# A minibinder against a CHRD domain-containing protein

The target was a CHRD domain-containing protein from Gammaproteobacteria.

Target sequence: MDILRKVLLISLVFLVQNAEAKYFTDYSSGVTINRIHAHSGGGVTLHITGEVTNLDNCLVTERVHIRADLVGSKNLIAHAMMAFASGKKVGLHASGCEIIPFWGGTHLTPIINNLWVYN

Starting binder sequence: SEEDDEEFIREAIEVAEALKEEKGYDFDPDPVSLEEIARYLQRAFGLEGEEFTLEELLRLLMERIRQAAEEGNEAEAISALVSLVQVYRELN

The two are predicted to dock like this:
């Protein structure tokens, strides 16, 4: 009871997390992008298949988000699109977990700040 | 107790609905999988390799919400709370 009401009251404040970049996938292996969802605000969610290290322990592991306001987001998105179209795996770094409200989710989702494509 | 657990769940549903109204949250057209929830809880509690029933997932999620709230980690508490509502709906 008291805890749930505290959660409601605090959630009225927008939460911003700052975190160091960490491997989300193992450096020696990658994941496959199986769906790309572009948001009207410019961010992109990548749905992925494969094993992850998820060092931030985000609850969501089957999709990751590239924020529109990330410097270099257009390059990350372009590489993700190429990997998706060619069926190539990607490696990912994440810097924490965020709730992405405009995506329609309320679960902590990995925020991607580095992406590389395996050949 | 079972009665306390049921009261907790009813309040969690009310909070989730309030979050939808106040922040424009939605329970995601692609909700998290039960496997994702289970793996998250395994790592959060050091229970890797264990399998959980839906009822066990509910109890672990209630404990996770209490932990996150006590740590002042509001985003974790919200995320676990929404997951609790999702698992409860799978039971019913």
């Amino acid at each position: 009871m008291d805890i749930l009401r505290k959660v409601l009251l605090i959630s009225l404040v927008f939460l911003v997390q700052n975190a160091e970049a960490k491997y989300f996938t193992d450096y020696s292996s990658g994941v496959t992008i199986n769906r790309i969802h572009a948001h009207s605000g410019g961010g992109v969610t990548l749905h992925i298949t494969g094993e992850v290290t998820n060092l931030d322990n985000c609850l969501v592991t089957e999709r990751v988000h590239i924020r529109a306001d990330l410097v270099g987001s257009k390059n990350l998105i372009a590489h993700a699109m190429m990997a998706f179209a060619s069926g190539k795996k990607v490696g990912l770094h994440a810097s924490g977990c965020e709730i992405i409200p405009f995506w329609g989710g309320t679960h902590l989702t990995p925020i991607i700040n580095n992406l590389w494509v395996y050949n | 107790s079972e009665e306390d657990d049921e009261e907790f769940i009813r309040e969690a549903i009310e909070v989730a609905e309030a979050l939808k109204e106040e922040k424009g949250y939605d329970f995601d057209p692609d909700p998290v999988s039960l496997e994702e929830i289970a793996r998250y809880l395994q790592r959060a509690f050091g229970l890797e390799g264990e399998e959980f029933t839906l009822e066990e997932l509910l109890r672990l999620l209630m404990e996770r919400i209490r932990q996150a709230a006590e740590e002042g980690n509001e985003a974790e508490a919200i995320s676990a709370l929404v997951s609790l509502v999702q698992v409860y709906r799978e039971l019913n």

All structures and effects on binding were computed rather than measured.

Variant 1. The starting binder received p.Phe8Asp and p.Val82Ala. Phe8, in helix 1, had rested on target Leu4, and Val82, in helix 4, on target Thr106 and His107. On this prediction, the pair would make binding stronger, and the variant became the working design. Asp8 had no steady partner, Ala82 kept both of valine's, and the backbone of binder Pro31 gained a hydrogen bond to target Arg63. Packing on target Leu8, Ser11 and Leu12 was reduced. The smaller alanine may have let the target loop settle better, although neither replacement was tested alone.

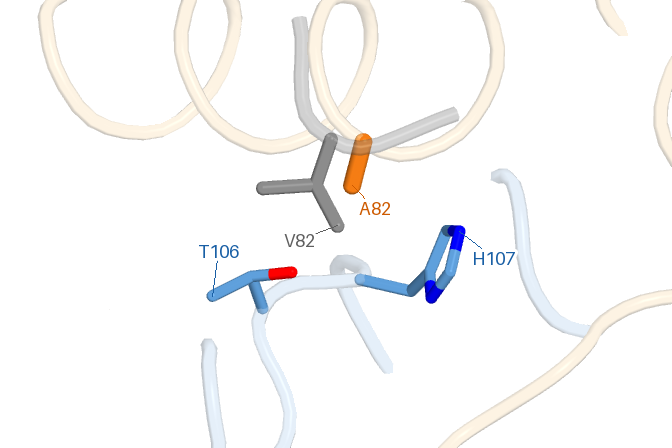
The p.Val82Ala site, with the old side chain in gray, the new one in orange, and target Thr106 and His107 in blue. These views use one predicted model apiece and draw its polar contacts as dashes; the discussion ignores those that don't recur across predictions.

Variant 2. Replacements p.Glu36Gly and p.Ser79Asn came together. Glu36, in helix 2, had hydrogen-bonded to the backbone of target Thr61 and Glu62 and to the Thr61 side chain. Ser79, in helix 4, had touched target His107 and Leu108, bonding to the latter's backbone. The pair seemed unfavorable to predicted binding and was dropped. Asn79 kept that bond and exchanged His107 for target Leu59, while Gly36 held nothing steadily. Loss of the glutamate's hydrogen bonds was a plausible cause, but was not isolated.

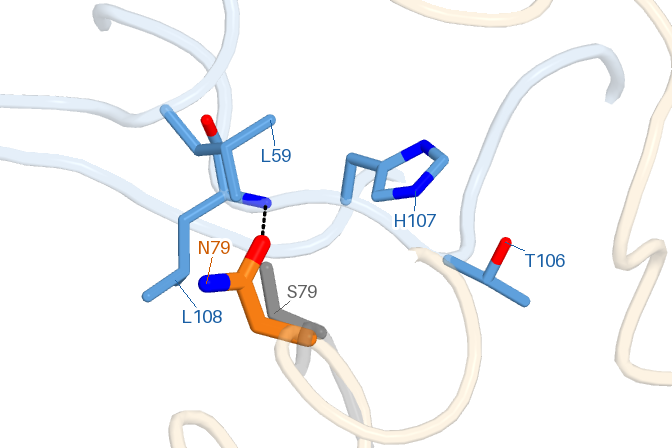
Replacement p.Ser79Asn with target Leu59, Thr106, His107 and Leu108, the old binder laid onto the new pose.

Variant 3. Replacement p.Tyr25Arg altered the loop after helix 1, where tyrosine had lain against target Thr106. The variant behaved in the model much like the working design and was not kept. Arg25 made no lasting contact and the binder shifted. Its Asp26 lost a backbone hydrogen bond to target Thr106, while its Ser83 gained a bond to target His107, perhaps in compensation.

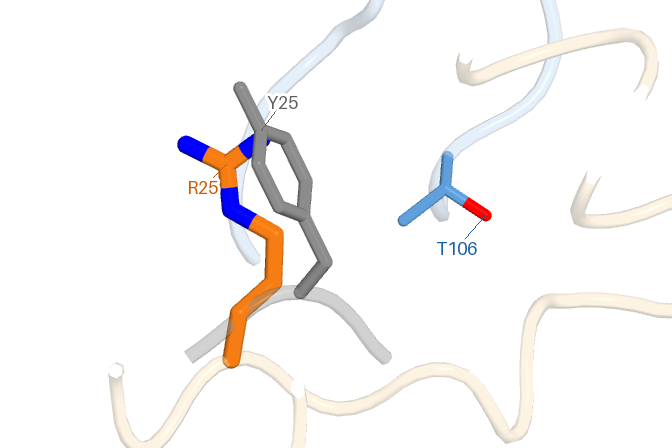
Replacement p.Tyr25Arg beside target Thr106.

Variant 4. Replacement p.Asp26Glu lengthened a loop residue whose backbone had hydrogen-bonded to target Thr106. Computed binding stayed about where it was, and aspartate was retained. Glu26 preserved the bond and added contact with target Gly104. A main-chain bond presumably depended little on side-chain length.

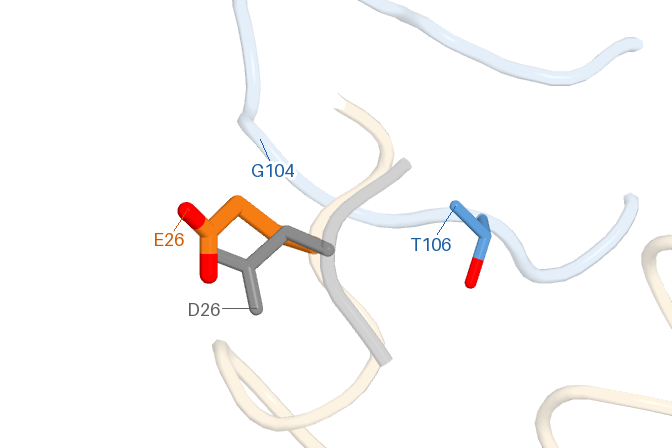
Replacement p.Asp26Glu beside target Gly104 and Thr106.

Variant 5. Replacement p.Val15Leu was paired with p.Val32Gly. Val15, in helix 1, had no steady target partner, whereas Val32, in the loop before helix 2, had nestled against target Leu59, Val60 and His107. Afterward, the binder was predicted to hold on far more loosely, and the pair was discarded. No reliable pose emerged. Glycine probably removed a hydrophobic support and loosened the loop, though Leu15 could also have contributed.

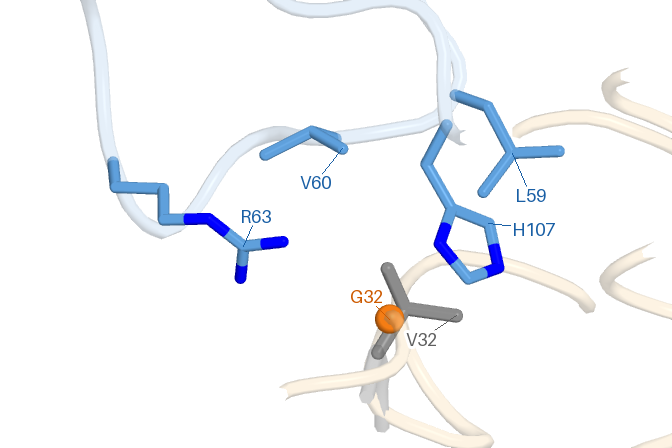
Replacement p.Val32Gly laid onto the earlier design's pose, with target Leu59, Val60, Arg63 and His107.

Variant 6. Replacement p.Ala82Arg put a long, charged side chain where alanine had met target Thr106 and His107. On this prediction, it would weaken binding, so alanine stayed. Arg82 touched the same residues, but binder Asp26 and Pro31 lost their backbone bonds to target Thr106 and Arg63, respectively. New contacts, including a backbone bond from Asp26 to target Gly104, apparently did not make up for the disturbance caused by the larger residue.

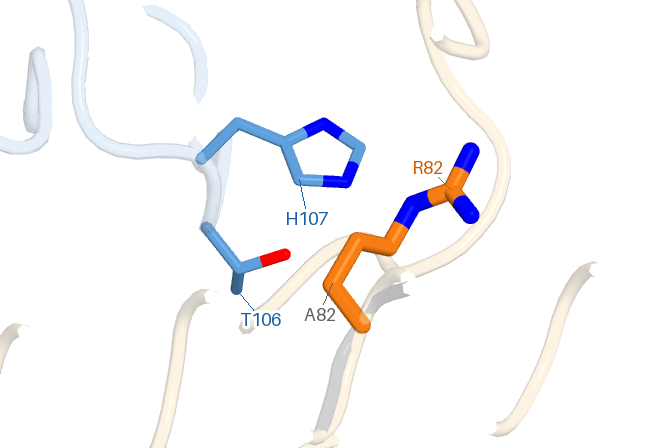
Replacement p.Ala82Arg with target Thr106 and His107, the old binder laid onto the new pose.

Variant 7. Replacement p.Glu50Lys reversed the charge of a loop residue with no steady target contact. It seemed inconsequential for modelled binding and was not adopted. Binder Asp26 gained contact with target Gly104, but Lys50 remained away from the interface, which probably explained the indifference to its charge.

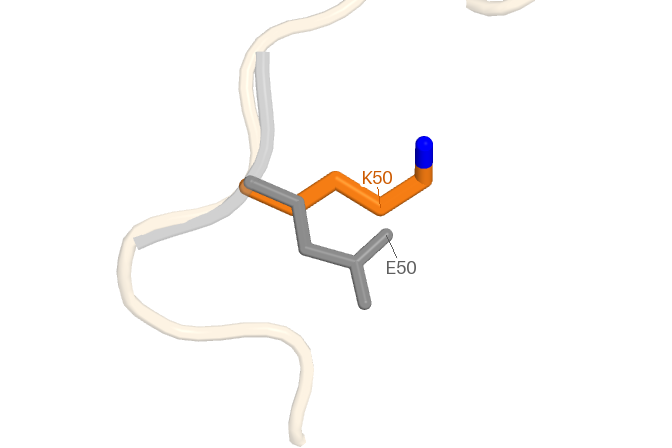
Replacement p.Glu50Lys, the old binder laid onto the new pose, with no target residue near enough to draw.

Variant 8. Replacements p.Glu36Asp and p.Ala82Val shortened the acid bonded to target Thr61 and Glu62 and restored valine beside target Thr106 and His107. The variant behaved as a poorer binder in the prediction and was set aside. Asp36 reached the Thr61 side chain but no longer bonded to the target backbone, and Val82 touched only Thr106. Binder Asp26, Phe27 and Pro31 also lost contacts. Too little reach at 36, too much bulk at 82, or both could have been responsible.

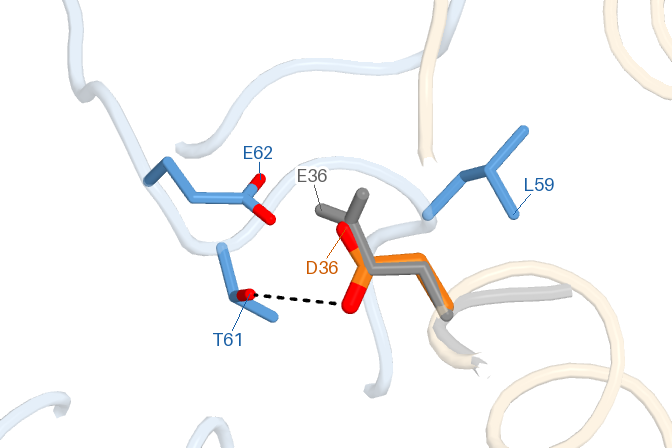
Replacement p.Glu36Asp with target Leu59, Thr61 and Glu62, the old binder laid onto the new pose.

Variant 9. Replacement p.Ala75Arg changed a helix 4 residue that had only grazed target Ile99 and Leu108. Predicted binding remained about level, and the working design stood. Arg75 reached target Phe14, while binder Arg39 and Ser83 gained hydrogen bonds to target Thr61 and His107, respectively. The contacts did not explain why these additions brought no benefit.

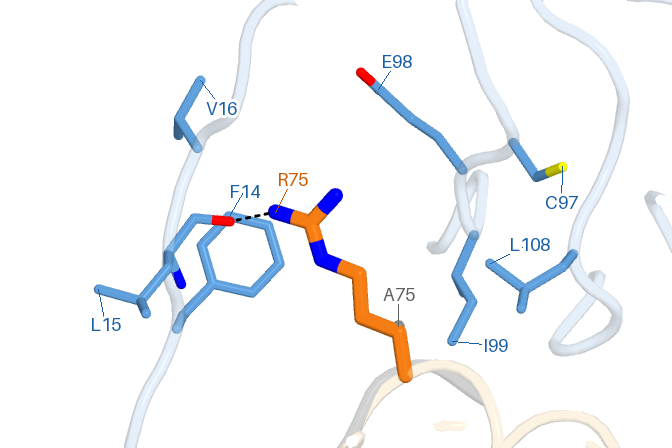
Replacement p.Ala75Arg with target residues including Phe14, Ile99 and Leu108, the old binder laid onto the new pose.

Variant 10. Replacement p.Ala75Ser added a hydroxyl to the same alanine, on the fringe of target Ile99 and Leu108. The binder was expected to hold on about as tightly as before, and alanine was kept. Serine made the same faint contacts, suggesting that this position contributed little.

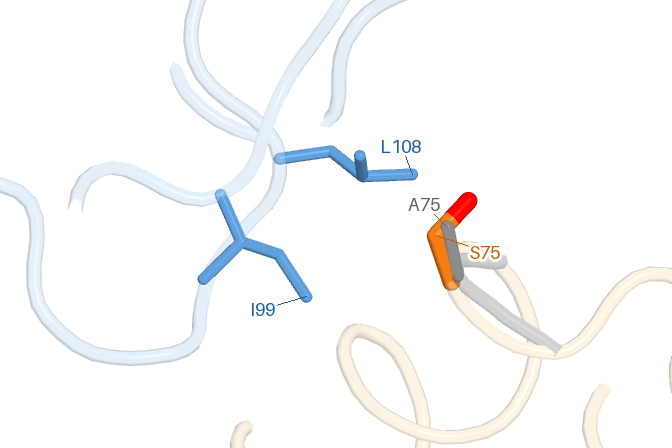
Replacement p.Ala75Ser with target Ile99 and Leu108, the old binder laid onto the new pose.

Variant 11. Replacement p.Ala82Ile introduced a branched hydrocarbon where alanine had touched target Thr106 and His107. By this calculation, it would make binding weaker, and it was rejected. Ile82 kept both partners, but the binder moved, and its Asp26 and Phe27 lost their hold on target Thr106. Since charged and nonpolar replacements had both fared worse, size was the likely constraint.

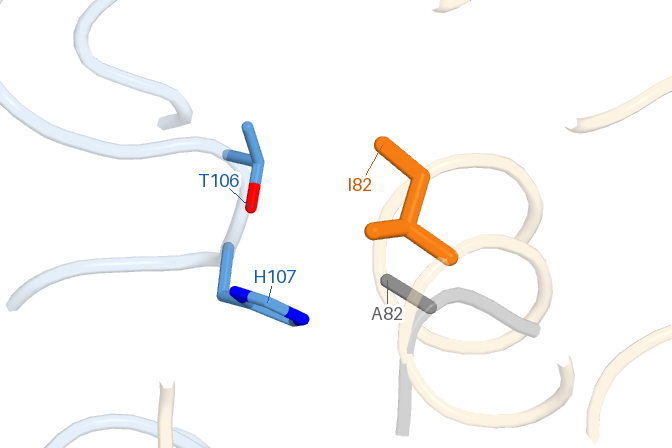
Replacement p.Ala82Ile beside target Thr106 and His107.

Variant 12. Replacement p.Tyr40Gln accompanied p.Ala75Val. Tyr40, in helix 2, had leaned on target Leu59, and Ala75 had brushed target Ile99 and Leu108. The combination appeared strongly unfavorable to predicted binding and was abandoned. The binder could not be placed with confidence. Given the earlier tolerance at 75, suspicion fell on losing the aromatic ring against leucine, although a branched valine in the helix could not be cleared.

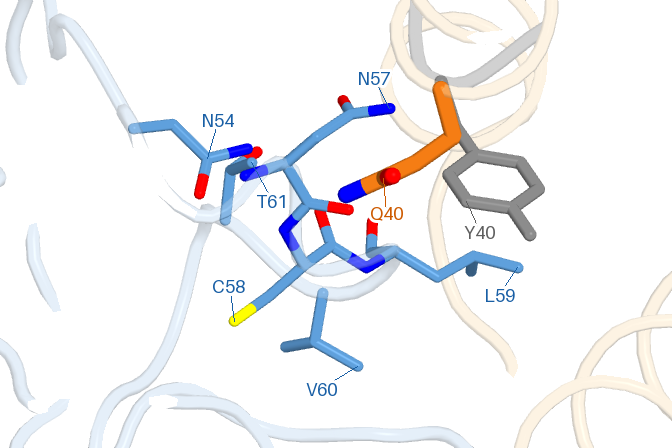
Replacement p.Tyr40Gln laid onto the earlier design's pose, with target residues including Asn57, Leu59 and Thr61.

Variant 13. Replacement p.Pro29Ala changed a loop proline that had scarcely met target Gly104. The variant behaved in the model as an improved binder and became the working design. Ala29 lay against target Trp103. Binder Asp30 gained hydrogen bonds to the backbone of target Thr106 and His107 and to the His107 side chain, while binder Asp26 lost its bond to Thr106. Removing the rigid proline ring may have freed the neighboring aspartate to face the target loop.

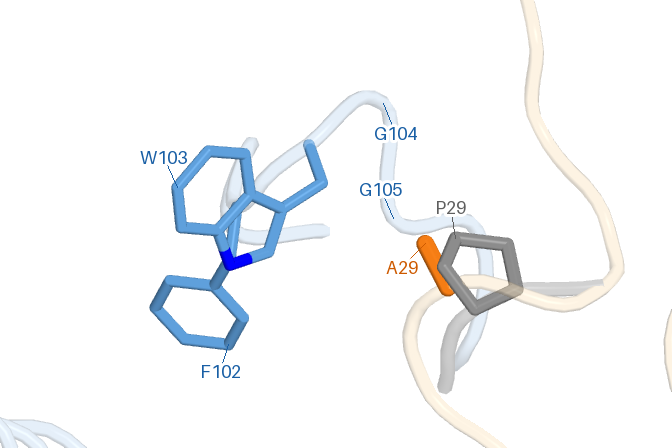
Replacement p.Pro29Ala beside target Phe102, Trp103, Gly104 and Gly105.

Variant 14. Replacement p.Tyr25Leu exchanged the aromatic loop residue on target Thr106 for a smaller aliphatic one. Here computed binding got better, and leucine was carried forward. Leu25 kept the contact, binder Asp30 gained a bond to the Thr106 side chain, and binder Ile78 lost touch with that threonine. Leucine possibly allowed a closer fit of the loop while preserving the packing that arginine had given up.

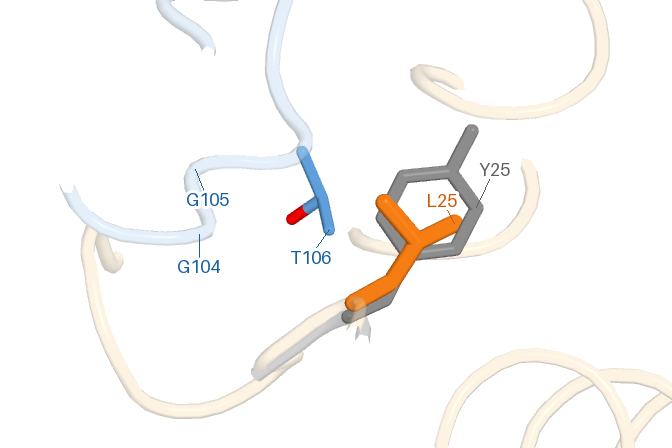
Replacement p.Tyr25Leu with target Gly104, Gly105 and Thr106, the old binder laid onto the new pose.

Variant 15. Replacements p.Phe27Pro and p.Ser79Glu were combined. Phe27, in the loop, had rested on target Thr106, and Ser79 had engaged target His107 and Leu108. The binder was then predicted to hold on more loosely, and neither was kept. Glu79 retained serine's contacts, including the hydrogen bond, and added target Leu59. Pro27 hardly reached Thr106, and binder Leu25, Asp26 and Asp30 all lost contacts, suggesting that proline had distorted the loop.

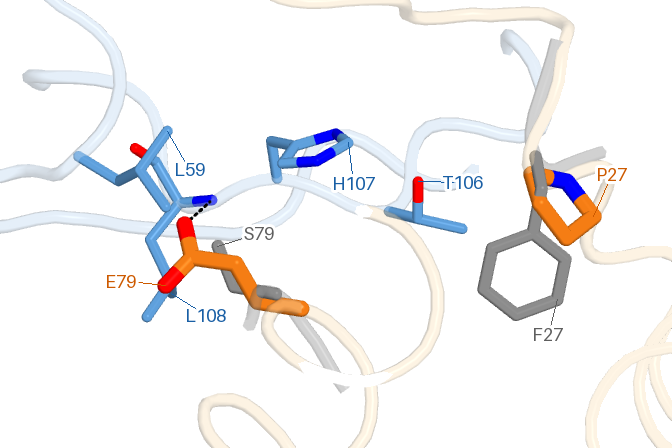
Replacements p.Ser79Glu and p.Phe27Pro with target Leu59, Thr106, His107 and Leu108.

Variant 16. Replacement p.Ala75Leu was joined to p.Ser79Glu. Ala75 had skimmed target Ile99 and Leu108, and Ser79 had touched target His107 and Leu108. On this prediction, the pair would make binding little different, and it was not adopted. The pose shifted, Leu75 grazed only Ile99, and Glu79 again added target Leu59, while binder Asp26, Asp30 and Glu76 lost contacts. Glutamate thus seemed tolerable, pointing toward Pro27 in the preceding variant, unless Leu75 had offset a cost.

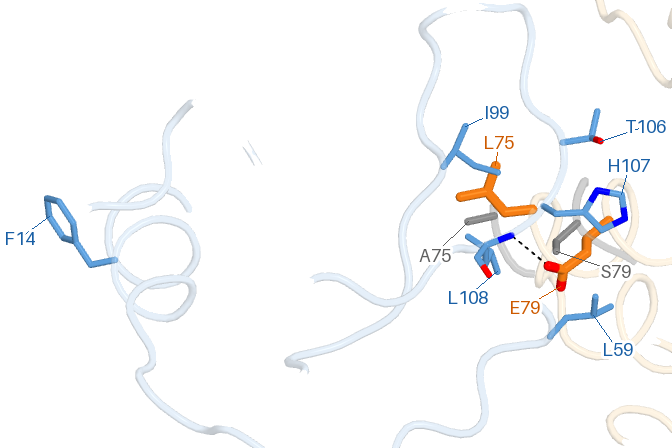
Replacements p.Ser79Glu and p.Ala75Leu with target residues including Leu59, Ile99, His107 and Leu108.

Variant 17. Replacement p.Glu76Tyr placed an aromatic ring in helix 4, where glutamate had lain against target Leu108. It seemed highly unfavorable to modelled binding and was discarded. Tyr76 still touched Leu108, but binder Asp30 lost its packing on target Gly105 and its hydrogen bonds to target Thr106. The added bulk or lost charge may have unsettled that loop indirectly, though the local contacts did not show how.

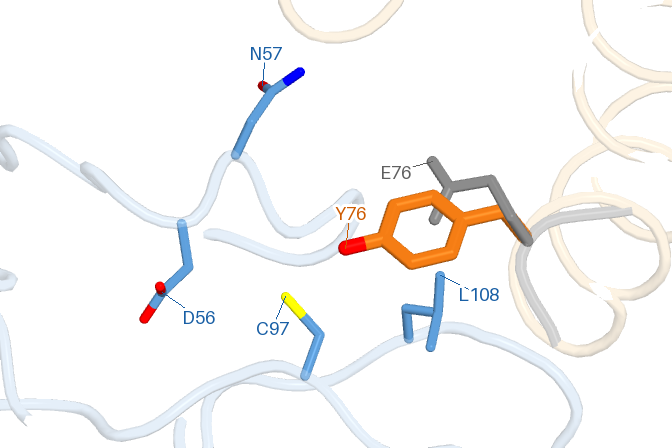
Replacement p.Glu76Tyr beside target Asp56, Asn57, Cys97 and Leu108.

The best design was variant 14, carrying p.Phe8Asp, p.Tyr25Leu, p.Pro29Ala and p.Val82Ala. Its predicted binding was far better than that of the starting binder, and its interface was modelled with confidence.

Final binder sequence: SEEDDEEDIREAIEVAEALKEEKGLDFDADPVSLEEIARYLQRAFGLEGEEFTLEELLRLLMERIRQAAEEGNEAEAISALASLVQVYRELN

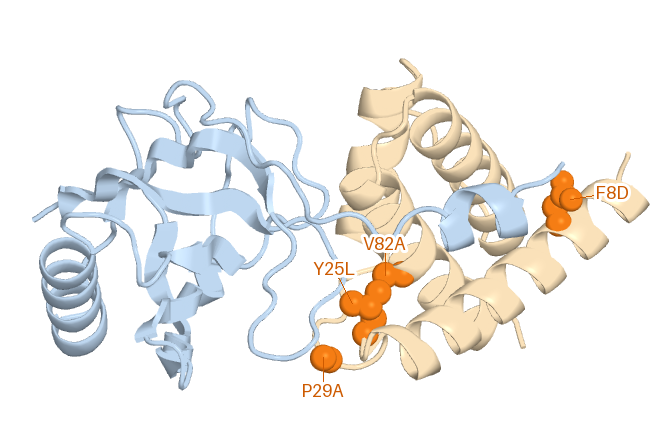
The whole final complex, with the target in pale blue, the binder in pale orange, and side chains that differ from the start as orange spheres.

The predictions favored a binder that engaged two stretches of the target, Leu59 to Arg63 and Trp103 to Leu108. At the first, they favored hydrophobic cover for target Leu59 from binder Val32 and Tyr40, and an acceptor with glutamate's reach at binder position 36, despite the like charge of target Glu62. These preferences were inferred from paired replacements. At the second, they favored a binder loop with leucine at 25, phenylalanine at 27 and alanine at 29, presenting Asp30 for hydrogen bonding to target Thr106 and His107. Binder helix 4 did best with a small residue at 82 and glutamate at 76, and every side chain tried at 79 bonded to the backbone of target Leu108.

The predictions argued against bulk at binder position 82 and tyrosine at 76 and, less certainly, against proline at 27, glycine at 32, a shorter residue at 36 and loss of the ring at 40. The replacements tried alone at 26, 50 and 75 made little difference. Additional contacts appeared to matter less than side chains that let the binder's loop sit well against the target's.